Student: What is the target, and where does the binder sit?

Tutor: It is a PIN domain nuclease from Pantoea. The binder, a nanobody, is modelled against a site formed by helices and neighbouring loops. Every structure and binding outcome here comes from a prediction, and none is measured.

Student: This is the target: MTSPVRTRNIFNRYLLDTHYLIWACADSKRLPQACFDLIVDPLNELYFSAASIHEIAIKFALGKPHFTVDPEEILRGLLANGYNELPISSHHTVSLKRLPRDMHGDPFDRLIVAQANMEALTLITDDEKIIRYCSDYIPIKTF

This is the starting nanobody: EVQLVESGGGLVQAGGSLRLSCVASGITISGRGMAWYRQPPGNERDWVATIVFKGTRYADSVKGRFTVSRDNAKNTLYLQMNSLEPEDTATYYCWDRLARIWGQGTLVTVSS

Modelled complex:
């Protein structure tokens, strides 16, 4: 109790967007080495949103020829690899009204940004729209 | 209780090979994110290799020389180390990300 409060940098709690989750879980060569270094650091807490699982499930059900990611397999892999699930609450949904005005379009991205803000997580993404319109709204880590 | 026990370390000459084992109990290792780390004498723990659900990744310093694998029937994670260099001298630790536990380590000494 006499020690200084152990302070984790806010950058130690990361929410990965859907593409980064797929890359990390499937050992994609598209995953930048610097991102992988962050993921393997035992001090970092990793999160995934149920919104990302929803997005994957929709794309899988559509049967697109280049999308072979099974949502059940990726969910099992994320949980087995110690990622924390971030469920979607009504409060997350209500907070969509506070998103930056120009952040519109993909409903999954909007919800992930809202969750990152509300749960005080740093979003890992390379999405140009999110970076352009949300950098003053949430902490963003890109590679 | 989850436990990881490393073995297979020892003294080896440069250019030699060793295979490290990490036997797990209290968990089933199939599909789990697990990794090898090493701590050189007087230094911090460094990442070496990771096995995830569908793949493996290696630190640049060990790529092409080390291979991580697992034997689900024996509940054991392996690190095959070839072309060993003196810089590979370290205590090697097995780590399970989900349980956030470390093994106790096995010492590898590479003599020149």
């Amino acid at each position: 109790m006499t020690s200084p409060v152990r302070t984790r940098n806010i950058f130690n709690r990361y929410l990965l967007d859907t593409h980064y989750l797929i890359w990390a879980c499937a050992d994609s060569k598209r995953l930048p080495q610097a991102c992988f270094d962050l993921i393997v650091d035992p001090l970092n807490e990793l999160y995934f949103s149920a919104a990302s699982i929803h997005e994957i499930a929709i794309k899988f059900a559509l049967g697109k020829p280049h999308f072979t990611v099974d949502p059940e397999e990726i969910l099992r892999g994320l949980l087995a690899n110690g990622y924390n699930e971030l469920p979607i609450s009504s409060h997350h949904t209500v907070s969509l009204k506070r998103l930056p005005r120009d952040m519109h379009g993909d409903p999954f991205d909007r919800l992930i940004v809202a969750q990152a803000n509300m749960e005080a997580l740093t979003l890992i993404t390379d999405d140009e729209k999110i970076i352009r319109y949300c950098s003053d709204y949430i902490p963003i880590k890109t590679f | 209780e989850v436990q990881l026990v490393e073995s297979g370390g020892g003294l080896v000459q440069a250019g030699g090979s060793l295979r490290l084992s990490c036997v797990a109990s209290g968990i089933t290792i199939s599909g789990r994110g697990m990794a090898w780390y090493r701590q050189p004498p007087g230094n911090e723990r460094d990442w070496v290799a990771t096995i995830v659900f569908k793949g493996t990744r290696y630190a640049d310093s060990v790529k092409g020389r080390f291979t991580v694998s697992r034997d689900n029937a024996k509940n054991t994670l392996y690190l095959q180390m070839n072309s060993l260099e003196p810089e590979d001298t370290a205590t090697y630790y097995c780590w399970d990300r989900l349980a956030r536990i470390w093994g106790q380590g096995t010492l590898v000494t590479v003599s020149s």

What holds them together?

Tutor: The binder's framework aromatics Y37, W47, W95 and W102 cover the target's nonpolar F36, V40 and P42. In CDR2, K54 and R57 form salt bridges with target E73 and D27, while CDR1 and CDR3 meet target A80 through G82.

Student: What happens with R32->Y in CDR1, plus F53->Y and K54->L in CDR2?

Tutor: Computed binding goes down. R32 only grazes the target, but F53 rests on target E73 and G77, and leucine cannot replace K54's salt bridge. That loss may matter, though the mutant has no reliable pose to inspect.

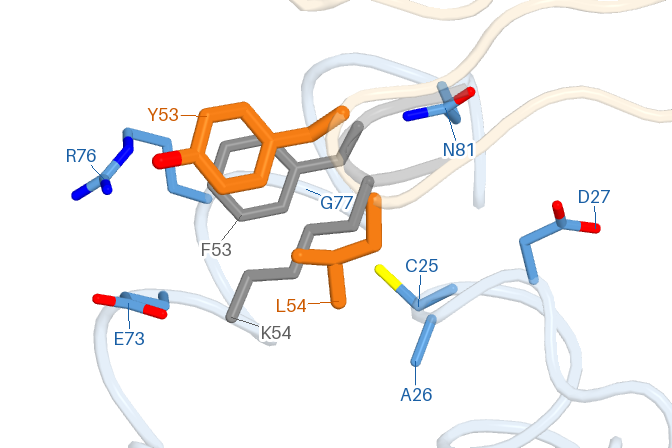
F53->Y and K54->L overlaid on the earlier pose near target E73 and G77, with old side chains gray, new ones orange and target residues blue. Only one of the repeated predictions is pictured each time, with dashes for its possible hydrogen bonds; the discussion ignores those that don't recur across predictions.

Student: And V52->P in CDR2 with L98->R in CDR3?

Tutor: Computed binding goes up, making this the current lead. P52 makes little contact, and R98 keeps target G82 while leaving A80. Binder G33 trades its hydrogen bond to target N81 for a backbone-to-backbone one with A80, while binder T50 and R57 each lose a contact. The loops may seat better, but neither change is isolated.

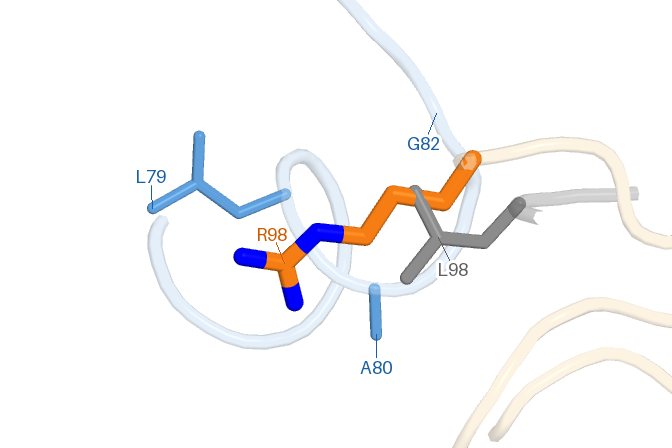
L98->R beside target L79, A80 and G82.

Student: How about F53->Y, T56->H and R98->Y?

Tutor: They are predicted to be strongly deleterious. In the current lead, F53 lies against target C25, E73 and G77, T56 brushes D27, and R98 meets G82. The new rings may fit poorly, but their placement is uncertain.

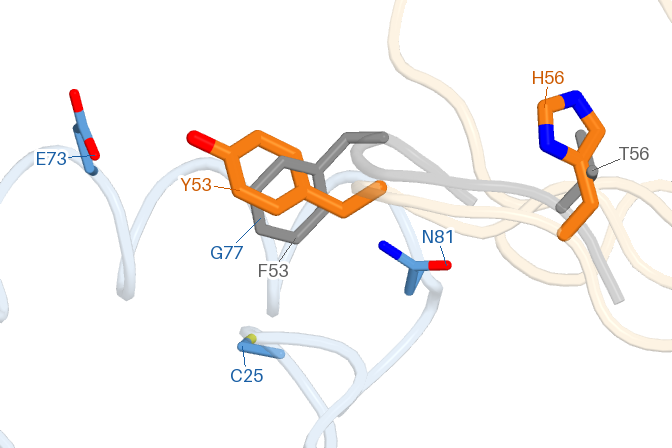
F53->Y and T56->H with target C25, E73 and G77.

Student: What do T50->I and R57->Y do in CDR2?

Tutor: The pair is predicted to be neutral, so the current lead stays. Isoleucine adds packing against target F36 and V40. Tyrosine contacts target S28 and F36 but forfeits the D27 salt bridge, and binder R98 leaves G82. Gains and losses plausibly cancel.

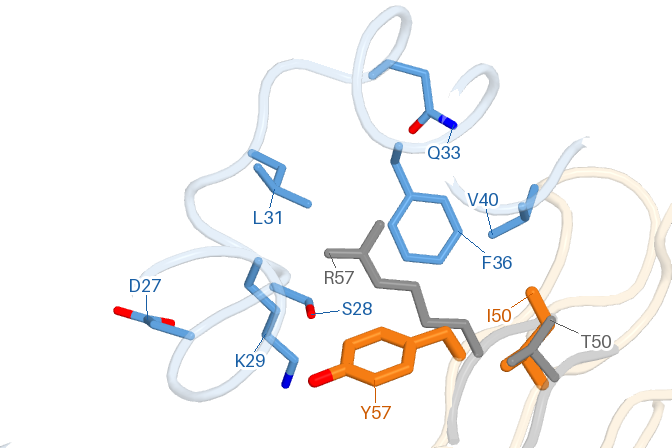
T50->I and R57->Y near target D27, S28, F36 and V40.

Student: And R32->V with R98->M?

Tutor: Computed binding goes down sharply, leaving no dependable pose. Both arginines sit near a target helix end, R32 skimming A80 and R98 touching G82. Positive charge could suit the backbone carbonyls there, though these contacts don't establish that.

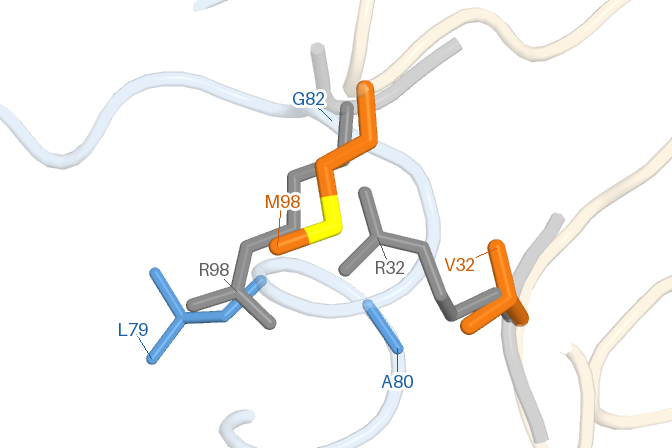
R32->V and R98->M by target L79, A80 and G82.

Student: What about G33->Y, F53->M and, in CDR3, R100->I?

Tutor: This mutant is predicted to be highly deleterious and cannot be placed with confidence. G33's backbone bonds to target A80, so a ring may crowd that close approach. Isoleucine also cannot reproduce R100's hydrogen bond to the target P42 backbone, and methionine removes F53's flat packing surface.

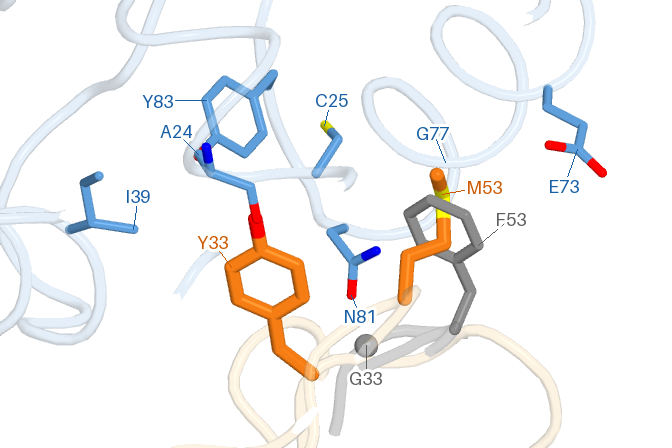
G33->Y and F53->M near target C25, E73, G77 and N81.

Student: Suppose the changes are K54->L, R57->Y and R100->N?

Tutor: Computed binding goes far down, with no trustworthy pose. The charges pairing with target E73 and D27 both disappear, and asparagine may not reach P42. Since R57->Y also appears in a neutral mutant, the other losses or their combination may be responsible.

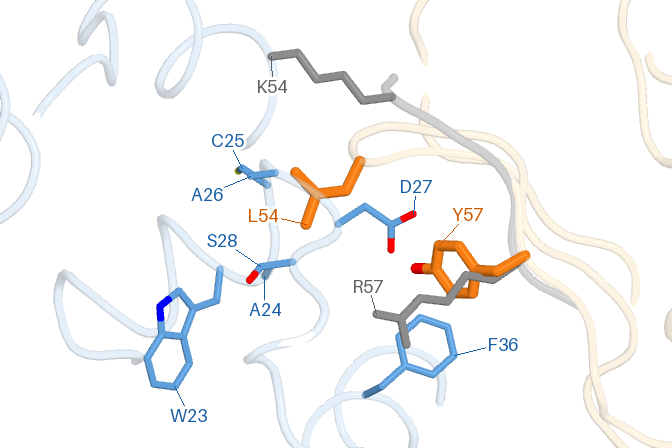
K54->L and R57->Y overlaid on the earlier pose near target D27, S28 and F36.

Student: And G31->I in CDR1, with F53->W and R57->Y?

Tutor: A large drop in computed binding follows. G31 lies at the edge of target A80, and F53 already meets the helix at G77. Extra bulk, together with losing the D27 salt bridge, may be too much, but the new contacts are unresolved.

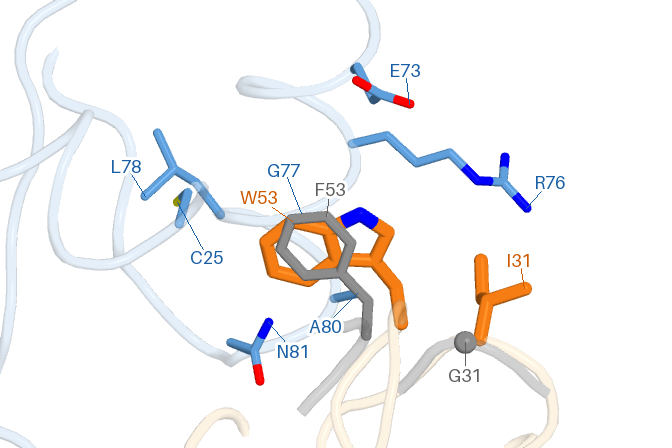
G31->I and F53->W along target E73, G77 and A80.

Student: What comes of R32->H with G55->S in CDR2?

Tutor: Computed binding goes up greatly, and this becomes the current lead. Serine's hydroxyl hydrogen-bonds to target D27, which glycine hardly reaches. H32 remains marginal at target A80, and binder R98 loses its G82 packing. The new bond is a plausible cause, though histidine may contribute.

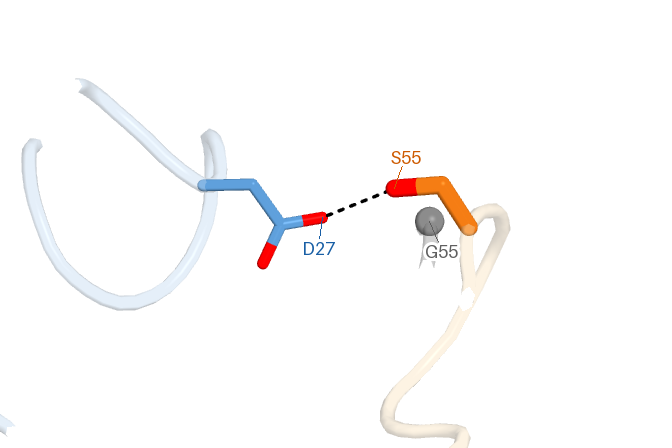
G55->S beside target D27.

Student: How do F53->I, S55->T and R57->G fare?

Tutor: They are predicted to be very deleterious. I53 shifts from target E73 and G77 to A80, T55 loses the D27 bond, and G57 has no side chain to cover F36. CDR2 probably gives up too many anchors at once.

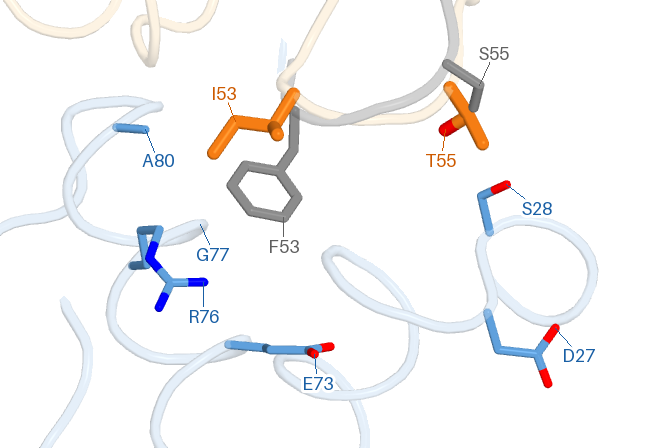
F53->I and S55->T with target D27, S28, G77 and A80.

Student: And G33->A with P52->V?

Tutor: Computed binding goes down steeply, and the pose becomes uncertain. Even a methyl group may disturb G33's backbone bond to target A80. P52 only brushes target D27 and N81, so any benefit of proline may lie in loop shape.

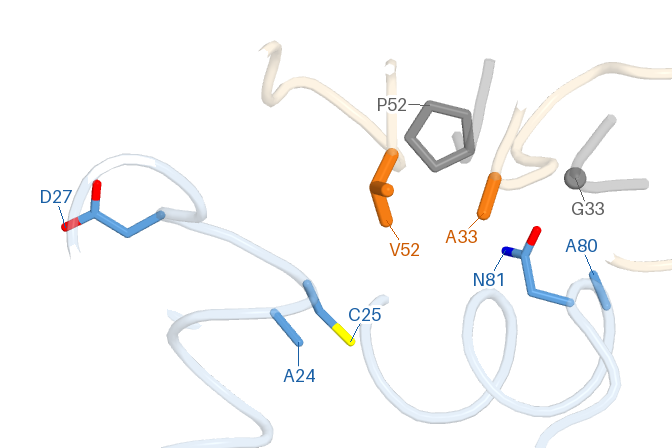
G33->A and P52->V near target D27, A80 and N81.

Student: What about F53->L, S55->N and R100->K?

Tutor: These are predicted to be beneficial and are carried forward. L53 moves from target E73 and G77 onto R76 and A80. K100 packs against target G82 and bonds to its backbone, replacing arginine's bond to P42. N55 loses the D27 bond, so the new contacts apparently outweigh it.

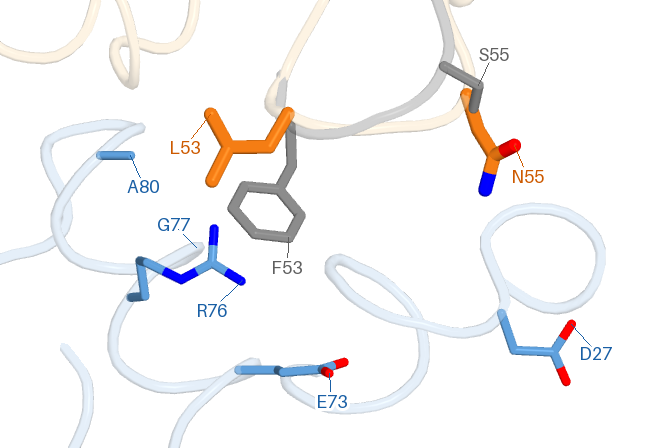
F53->L and S55->N with target D27, R76 and A80.

Student: And T50->D alone?

Tutor: Computed binding goes up, and D50 joins the current lead. Both residues scarcely touch target V40, so direct contact doesn't explain the gain. Elsewhere, target N81 gains a hydrogen bond from binder P52's backbone and loses one from R97, suggesting a small rearrangement.

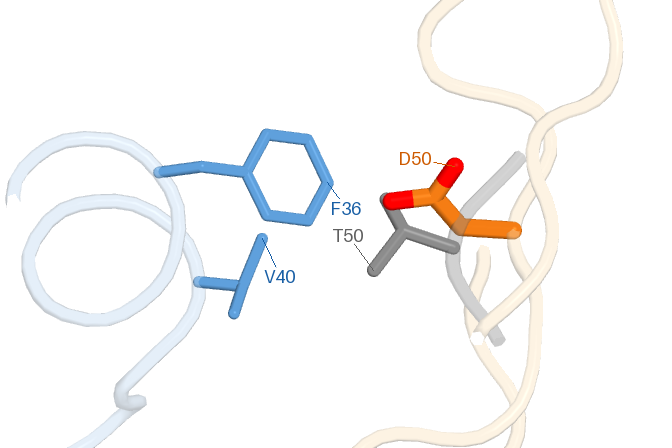
T50->D near target F36 and V40.

Student: What happens with R57->I and, in CDR3, R97->K?

Tutor: The mutant is predicted to be deleterious. I57 still covers target F36 but cannot hydrogen-bond to S28, and binder L53 leaves R76. K97's added bond to target N81 and D50's new packing on V40 seem insufficient compensation.

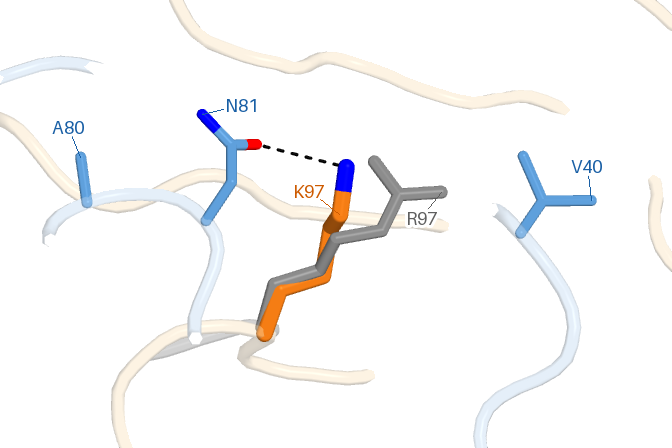
R97->K with target V40, A80 and N81.

Student: And G33->V, R97->Q and R98->F?

Tutor: Computed binding goes down heavily, and the binder sits differently. V33 bonds to target N81 instead of A80, Q97 adds contacts with I39 and the N81 backbone, and F98 covers N81 as well as A80. These contacts may come at the cost of a better overall fit.

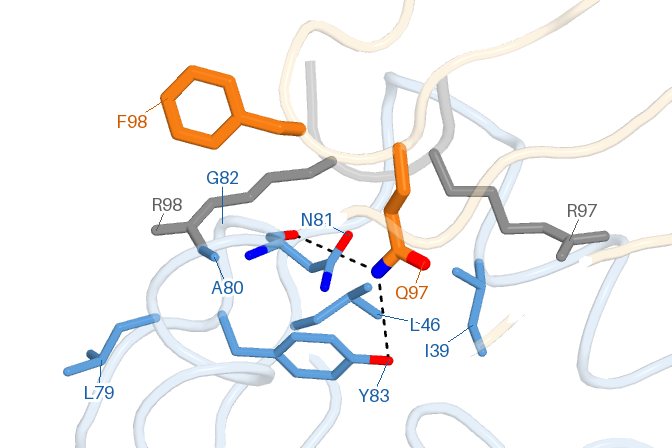
R97->Q and R98->F near target I39, A80 and N81, with the old binder overlaid on the new pose.

Student: Which design is best overall?

Tutor: The one carrying R32->H, T50->D, V52->P, F53->L, G55->N, L98->R and R100->K. Its computed binding is far above the start, with a confidently predicted interface. Its sequence is: EVQLVESGGGLVQAGGSLRLSCVASGITISGHGMAWYRQPPGNERDWVADIPLKNTRYADSVKGRFTVSRDNAKNTLYLQMNSLEPEDTATYYCWDRRAKIWGQGTLVTVSS

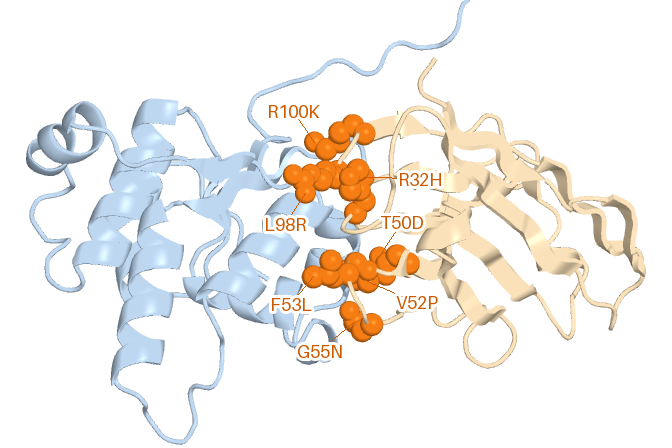
The final complex, with the target pale blue, the binder pale orange and changed side chains as orange spheres.

Student: So what does this target want from a binder?

Tutor: The predictions favor aromatic cover of target F36, V40 and P42 by binder Y37, W47, W95 and W102, although no mutant tests these. They favor backbone bonds from binder G33 and P52 to target A80 and N81, flanked by long, basic R97, R98 and K100. In CDR2, they favor aspartate at 50, leucine at 53 against target R76, and arginine at 57, which both covers F36 and bonds to S28.

They disfavor mutants that enlarge binder G33, replace K54 with leucine, put tyrosine or tryptophan at 53, or leave 57 without a polar side chain. Those changes all come in combinations, so each warning is an inference.